# Fitting a three-helix minibinder to a charged surface

How do we get a small protein to grip a surface where charged side chains surround small nonpolar patches? Charged groups are already comfortable in water, so they need well-placed partners, while the nonpolar patches need side chains of matching shape. That is the problem posed by our target, a transcription elongation factor GreA/GreB N-terminal domain-containing protein from Acidobacteriota.

Here is the target sequence: MATHDKSRGMKSAYELALERLDAQGIERPHEERFSEETKRALAEARKLTESKLAELEILHRDRMQRLEDPAKRDEQDEFYRLEKERIVREGDAAVARLRDGG

And here is our starting binder, 74 residues long: SEEERRRIRARLERQAERVIRIARSNPGLSPQLRVIADIIEEQYRELMRSEEVTEEDLDDFEELRDYFLARASS

Co-folded model of the target and the binder:
């Protein structure tokens, strides 16, 4: 890429992908764009997921600072890992529902 | 702040890892989607090297990721 990200006609990652498809002789995909309302809802759903992850991390750090027993610390690490996965999975499901229109 | 930067990096890593996992485990992925997955991975690496990741950068990355996910399941 010869230009920086803030060039006149800022290229989105999607536009970069289309250019690469053209360069490789691969047919561009059928264009399906989300409405601005849907894009906004998707962004809000992702922000909610990140907020939950940030709260979980704060709580995890606080607990780990107070736990001395190695076995209890291992249990807390495992809980954190599993809870992170659950929050991400729930957020992904919410995003999928928004993409599918319900 | 350093906390915000760390959270952004974790967010990007999680999102890119999911795309990579799907691309590796789905033998029926179209050539278009394979190129899109490659771009997502490249954009992830570029953003990880950046000192500043703006909200616009994140929105742009996540829109392409959402595009990929919507189509990789079909």
């Amino acid at each position: 890429m010869a230009t920086h990200d803030k060039s006149r006609g800022m290229k989105s990652a999607y536009e970069l992908a289309l250019e690469r498809l053209d360069a490789q002789g691969i047919e561009r995909p059928h264009e399906e764009r989300f409405s601005e309302e849907t894009k906004r809802a998707l962004a809000e759903a992702r922000k909610l997921t990140e907020s939950k992850l940030a709260e979980l991390e704060i709580l995890h750090r606080d607990r780990m600072q107070r736990l001395e027993d190695p076995a209890k610390r291992d249990e807390q690490d495992e809980f954190y890992r599993l809870e992170k996965e659950r929050i991400v999975r729930e957020g992904d499901a919410a995003v999928a529902r928004l993409r599918d229109g319900g | 702040s350093e906390e915000e930067r760390r959270r952004i990096r974790a967010r990007l890593e999680r999102q890119a890892e999911r795309v990579i996992r799907i691309a590796r485990s789905n033998p029926g992925l179209s050539p278009q989607l394979r190129v899109i997955a490659d771009i997502i991975e490249e954009q992830y690496r570029e953003l990880m090297r950046s000192e500043e990741v703006t909200e616009e950068d994140l929105d742009d990355f996540e829109e392409l990721r959402d595009y990929f996910l919507a189509r990789a399941s079909s």

Every structure I describe is computed, and every effect on binding is a judgment drawn from a predicted interface rather than a measurement. Each round makes replacements in the best binder so far, which I call the parent.

## Round 1: glutamate 63 to leucine, leucine 69 to arginine

We begin on the binder's third helix, where neither Glu63 nor Leu69 has a steady partner on the target. The pair is predicted to be severely damaging. The variant cannot be placed reliably on the target, and the parent's contacts don't tell us why.

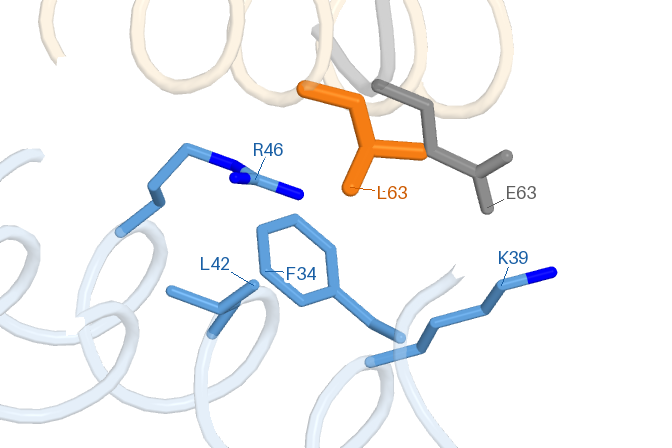
Glutamate 63 to leucine is overlaid on the parent's pose, with the old side chain gray, the new one orange, and target Phe34, Lys39, Leu42 and Arg46 blue. Here and below, any dashes link polar atoms that lie close in one sampled model; the text counts only contacts that most of the models share.

## Round 2: glutamine 32 to glutamate, isoleucine 39 to phenylalanine, alanine 70 to arginine

On the second helix, binder Gln32 rests against target Leu21, Ile26 and Pro29 and hydrogen-bonds to the Glu27 backbone. Binder Ile39 covers target Ala13, Ala17 and Arg20, while Ala70, on the third helix, grazes target Arg99.

This set is also predicted to be very damaging, and no dependable pose emerges. Perhaps phenylalanine is too bulky or glutamate dislikes its nonpolar neighbors, but we can't separate the effects.

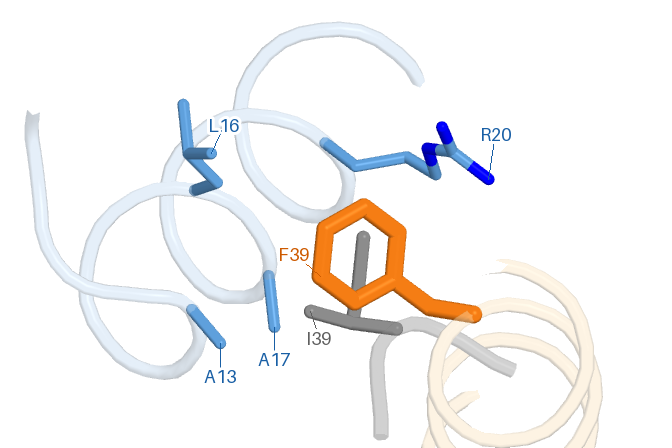
Isoleucine 39 to phenylalanine is shown with target Ala13, Leu16, Ala17 and Arg20.

## Round 3: arginine 6 to asparagine

Arg6, on the binder's first helix, forms a salt bridge with target Glu57, though it also lies near the target's positive Arg61. Replacing it is predicted to be damaging. The pose becomes uncertain, but since this replacement stands alone, I infer that the bridge is worth more than the repulsion costs.

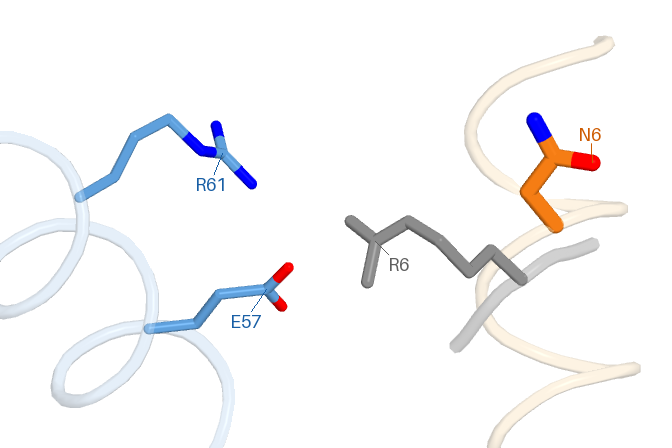
Arginine 6 to asparagine appears beside target Glu57 and Arg61.

## Round 4: arginine 14 to phenylalanine, arginine 18 to lysine, alanine 70 to glutamate

Further along that helix, Arg14 pairs with target Glu50 and leans on target Val88, and binder Arg18 pairs with target Asp92. Binder Ala70 only brushes target Arg99. Here the prediction is one of heavy damage. Without a trustworthy pose, disturbed salt bridges are only a plausible explanation.

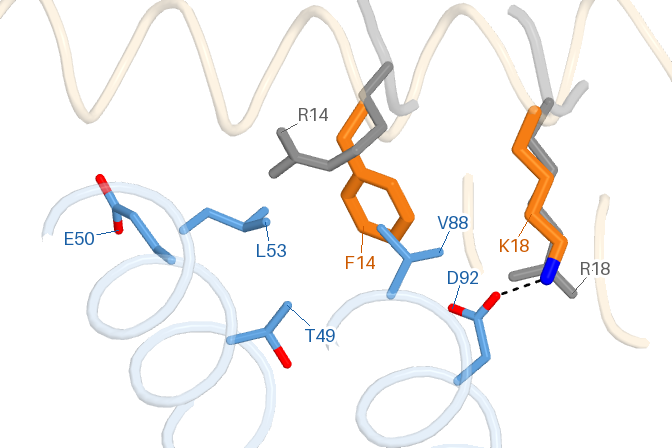
Arginine 14 to phenylalanine and arginine 18 to lysine are drawn with target Glu50, Val88 and Asp92.

## Round 5: arginine 6 to valine, arginine 11 to leucine, leucine 64 to lysine

Binder Arg6 bridges to target Glu57, and binder Arg11 lies against target Glu50. Leu64, on the third helix, covers target Ala13 and Tyr14. Together, these replacements are predicted to be strongly damaging, leaving the pose unresolved. Losing the bridge could contribute, as could pushing a charge onto a largely nonpolar patch.

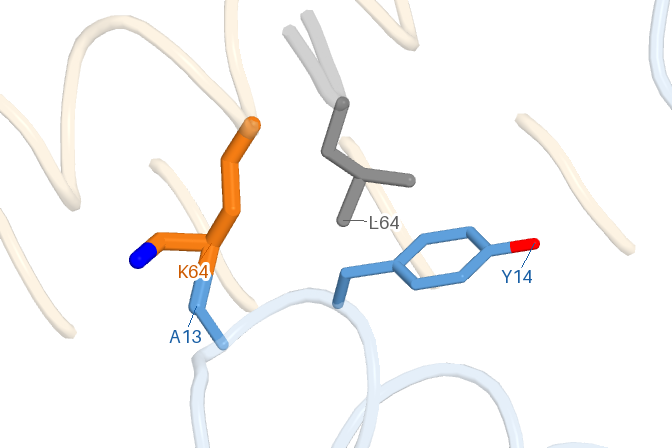
Leucine 64 to lysine is shown beside target Ala13 and Tyr14.

## Round 6: arginine 14 to histidine, isoleucine 39 to glutamate

Recall that binder Arg14 meets target Glu50 and Val88, and binder Ile39 meets target Ala13, Ala17 and Arg20. This pair is predicted to be damaging. No reliable pose results, but histidine, shorter and mostly neutral, probably substitutes poorly in a salt bridge, and alanines offer glutamate little in exchange for lost water.

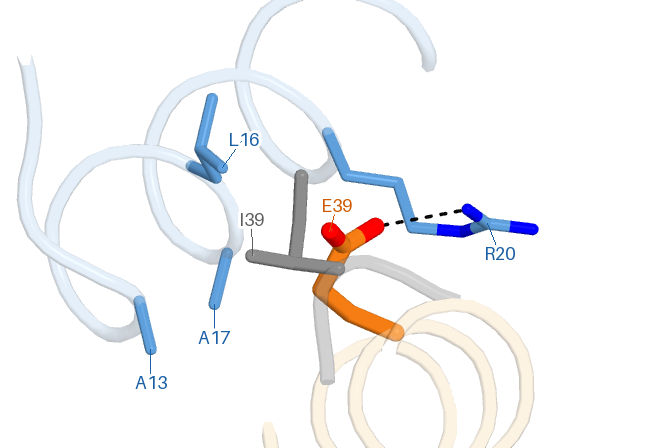
Isoleucine 39 to glutamate appears among target Ala13, Leu16, Ala17 and Arg20.

## Round 7: arginine 6 to glutamate, aspartate 66 to glutamate, alanine 70 to glutamine

In the parent, Arg6 pairs with target Glu57, third-helix Asp66 pairs with target Arg46, and Ala70 skims target Arg99. The combination is predicted to be severely damaging, with no settled placement. I suspect the acid now facing target Glu57, though the other replacements may share the blame.

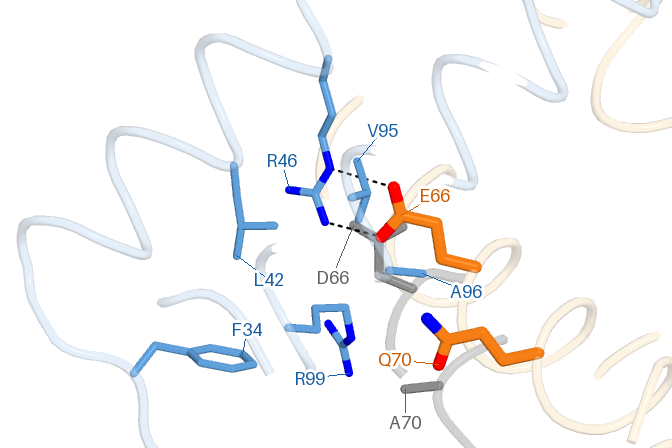
Aspartate 66 to glutamate and alanine 70 to glutamine are drawn with target Phe34, Leu42, Arg46 and Arg99.

## Round 8: arginine 11 to tyrosine, aspartate 60 to glycine, arginine 71 to asparagine

Binder Arg11 touches target Glu50. On the third helix, Asp60 nestles against target Ser12 and Ala13, hydrogen-bonding to the latter's backbone, and Arg71 bridges to target Glu32.

The predicted damage is large, and the pose is unclear. Glycine cannot supply aspartate's side-chain hydrogen bond and tends to loosen helices, which may be part of the reason.

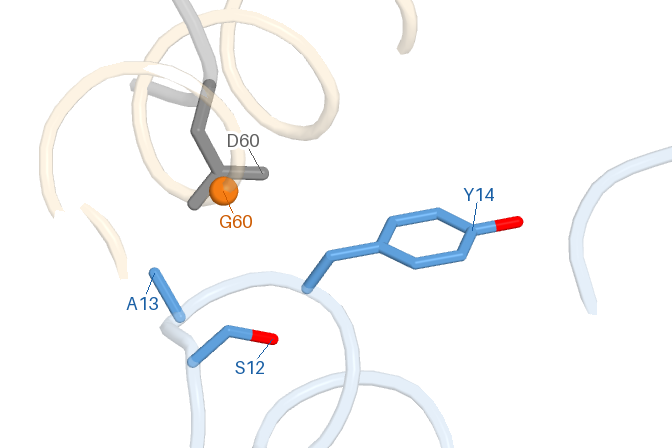
Aspartate 60 to glycine is shown with target Ser12, Ala13 and Tyr14.

## Round 9: isoleucine 39 to valine, glutamine 43 to arginine, tyrosine 67 to aspartate

Our parent is still the starting design. Its Ile39 covers target Ala13, Ala17 and Arg20; its Gln43, a turn away, touches target Ala13; and its third-helix Tyr67 lies against target Tyr14 and Pro29.

This set is predicted to be advantageous and becomes the parent. Val39 now meets target Leu16 and Ala17, and Arg43 keeps target Ala13 while hydrogen-bonding to the target's Lys11 backbone. Asp67 only grazes target Arg33 and Phe34, but binder Ala70 settles against both, and binder Asp66 gains target Leu42. A smaller nonpolar residue and a longer hydrogen-bond donor may outweigh the lost ring, although none is tested alone.

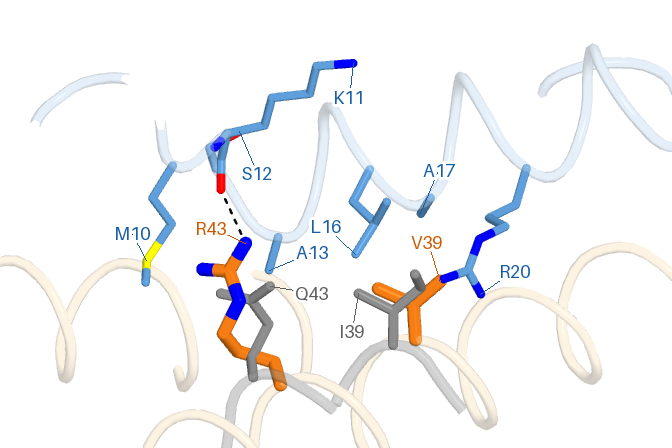
Isoleucine 39 to valine and glutamine 43 to arginine appear with target Lys11, Ala13, Leu16 and Ala17.

## Round 10: aspartate 67 to tyrosine, arginine 71 to leucine

In this parent, Asp67 hardly reaches target Arg33 and Phe34, while Arg71 rests on target Pro29 and hydrogen-bonds to the target backbone at His30 and Glu31.

The prediction finds this pair advantageous, so we carry both forward. The restored Tyr67 contacts target Tyr14, Pro29, Glu31 and Arg33 and hydrogen-bonds to the Glu31 backbone. Leu71 lies against target Pro29 and Glu31, and binder Glu63 gains a bridge to target Arg33. Ring and leucine together seem to suit this target loop, which suggests that aspartate was only a passenger in the previous round.

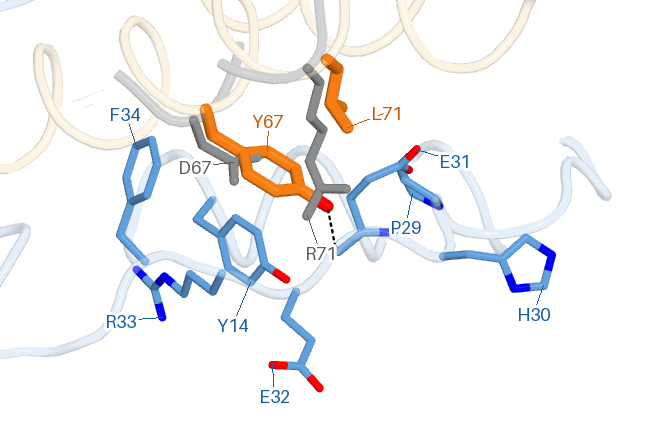
Aspartate 67 to tyrosine and arginine 71 to leucine are shown with target Tyr14 and the loop from Pro29 to Phe34.

## Round 11: glutamine 32 to methionine

Binder Gln32 sits among target Leu21, Ile26 and Pro29, hydrogen-bonded to the Glu27 backbone. Methionine is predicted to be advantageous, and it joins the parent.

It keeps target Leu21 and Pro29 but gives up the hydrogen bond, and some other contacts go too, including binder Glu63's new bridge. So why the gain? Probably a flexible nonpolar chain is cheaper to bury here than an amide.

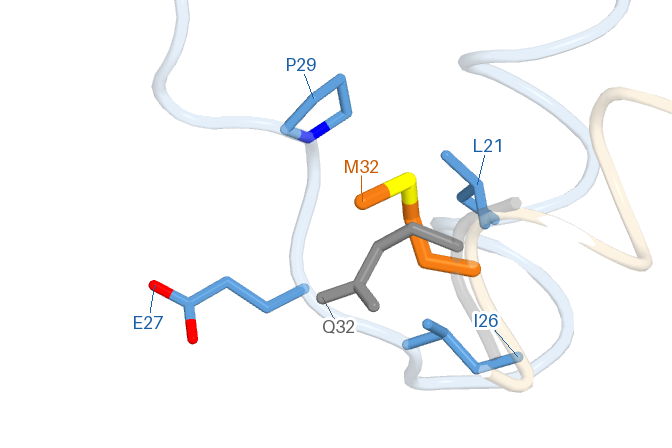
Glutamine 32 to methionine is drawn with target Leu21, Ile26, Glu27 and Pro29.

## Round 12: glutamate 3 to lysine, glutamate 42 to aspartate

Both binder residues form salt bridges, first-helix Glu3 with target Arg61 and second-helix Glu42 with target Arg20. The replacements are predicted to be tolerated, with no clear change, so the parent stays. Asp42 keeps its bridge, whereas Lys3 puts a positive charge near target Arg61. Water may screen that repulsion at the helix's end.

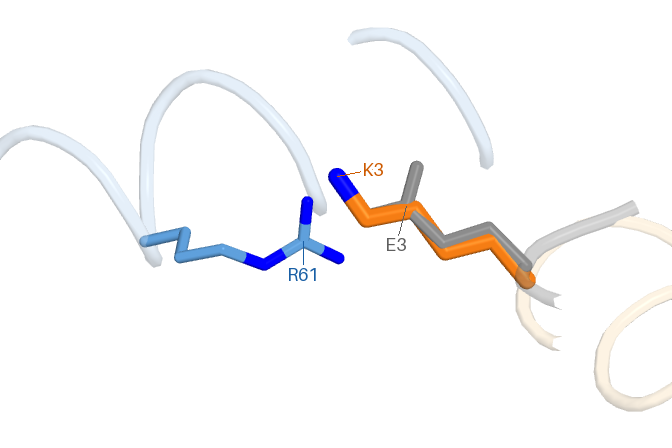
Glutamate 3 to lysine appears beside target Arg61.

## Round 13: glutamate 17 to alanine, serine 50 to leucine, alanine 70 to histidine

Binder Glu17, in the first helix, and Ser50, in a loop, have no lasting target contacts. Binder Ala70 now rests on target Arg99.

We get a predicted advantage, and all three enter the parent. His70 lies against target Phe34 and Arg99 and hydrogen-bonds to target Asp100. Ala17 still lacks a partner and Leu50 just brushes target Arg8, which gains a bridge to binder Asp57. Histidine's polar ring is the most visible explanation, but the others could help indirectly.

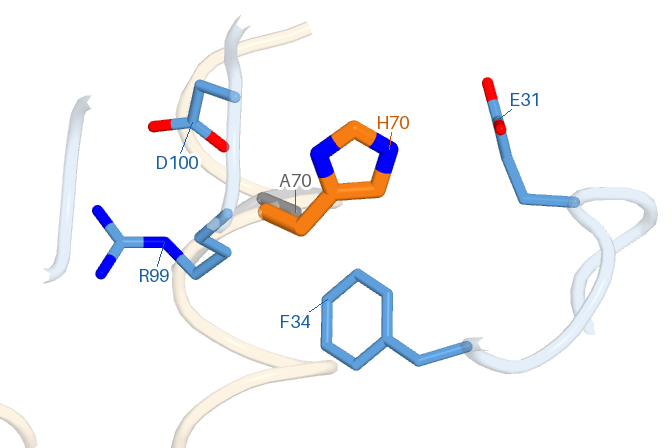
Alanine 70 to histidine is shown with target Glu31, Phe34, Arg99 and Asp100.

## Round 14: arginine 7 to methionine, arginine 14 to lysine, arginine 43 to glutamate

On the binder's first helix, Arg7 touches target Ala54 and bridges to target Glu57, near target Arg61, while Arg14 holds target Glu50 and Val88. Binder Arg43 engages target Ala13 and the Lys11 backbone.

These replacements are predicted to be severely damaging. Met7 has no steady partner, Lys14 scarcely reaches target Val88, and Glu43 retains only target Ala13. Binder Arg6 and Arg18 lose their bridges too, although binder Arg11 gains one to target Glu50. My inference is that the first helix's arginines work as a network, in which reach matters as well as charge.

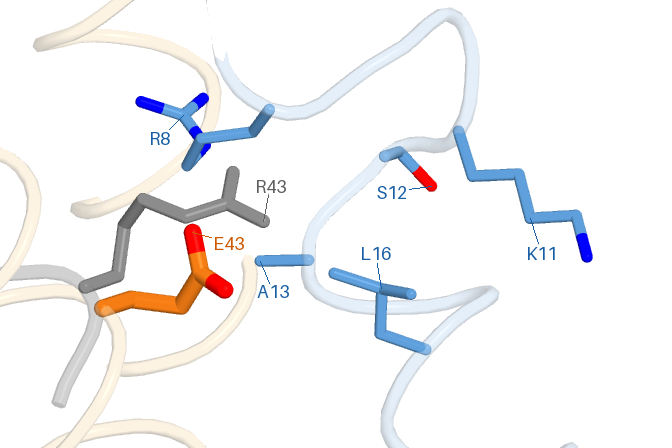
Arginine 43 to glutamate is drawn with target Arg8, Lys11, Ser12, Ala13 and Leu16.

## Round 15: aspartate 57 to glutamate

The binder's Asp57, on the third helix, bridges to target Arg8 but lies near the target's negative Asp5. The longer acid is predicted to be tolerated, without clear gain, and we keep the parent. It touches target Met10 instead, so losing both an attraction and a repulsion may roughly balance out.

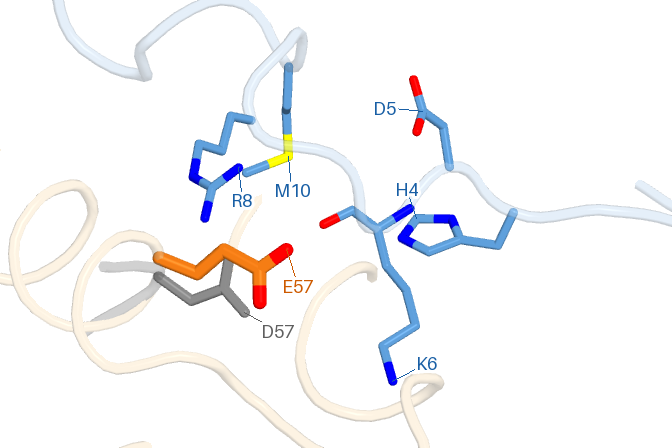
Aspartate 57 to glutamate appears with target Asp5, Arg8 and Met10.

## Round 16: glutamate 4 to arginine

Glu4, on the binder's first helix, makes no consistent target contact. Reversing its charge is predicted to be tolerated and essentially neutral, so the parent stands. Arginine finds no partner either, which probably explains the indifference.

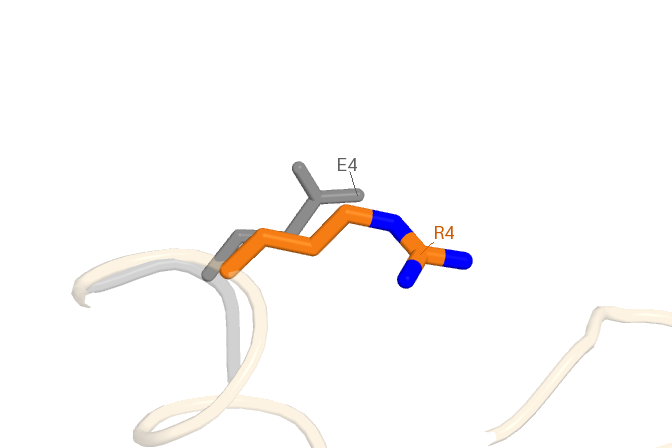
Glutamate 4 to arginine is shown with no target residue close enough to draw.

## The resulting design and what this target wants

Our best design is the one from round 13, with a predicted interface far better than the starting one. Its new residues are Ala17, Met32, Val39, Arg43, Leu50, His70 and Leu71.

Here is its sequence: SEEERRRIRARLERQAARVIRIARSNPGLSPMLRVIADVIEERYRELMRLEEVTEEDLDDFEELRDYFLHLASS

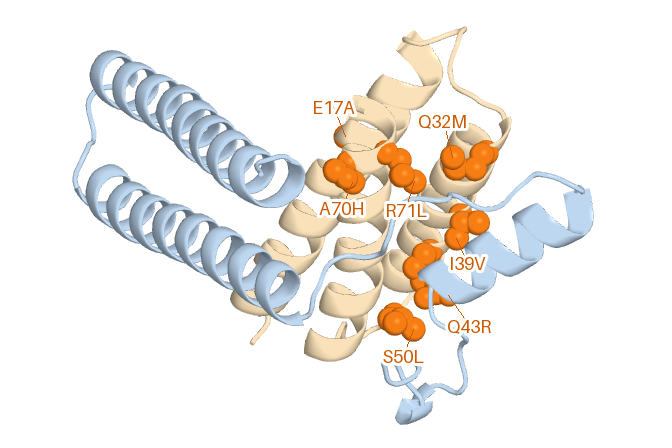
The whole final complex shows the target in pale blue, the binder in pale orange, and side chains that differ from the start as orange spheres.

What should you take away? On the binder's first helix, the predictions favor arginines at 6, 7, 14 and 18, facing target Glu57, Glu50 and Asp92. On the second, they favor methionine at 32, compact nonpolar residues at 35 and 39, and a long hydrogen-bond donor at 43.

On the third helix, the favored design keeps aspartates at 60 and 66 for the target's Ala13 backbone and Arg46, and leucine at 64 for its nonpolar patch. Tyrosine at 67 and leucine at 71 cover the target's Pro29 loop, and histidine at 70 reaches target Phe34 and Asp100.

The predictions leave some freedom at binder positions 3, 4, 42 and 57. They disfavor sets that strip the first helix's arginines, put bulk or charge at 39, add charge at 32 or 64, or remove the side chain at 60. Most of those replacements come in groups, so the cleanest predicted lessons are to keep arginine at 6 and to prefer methionine over glutamine at 32.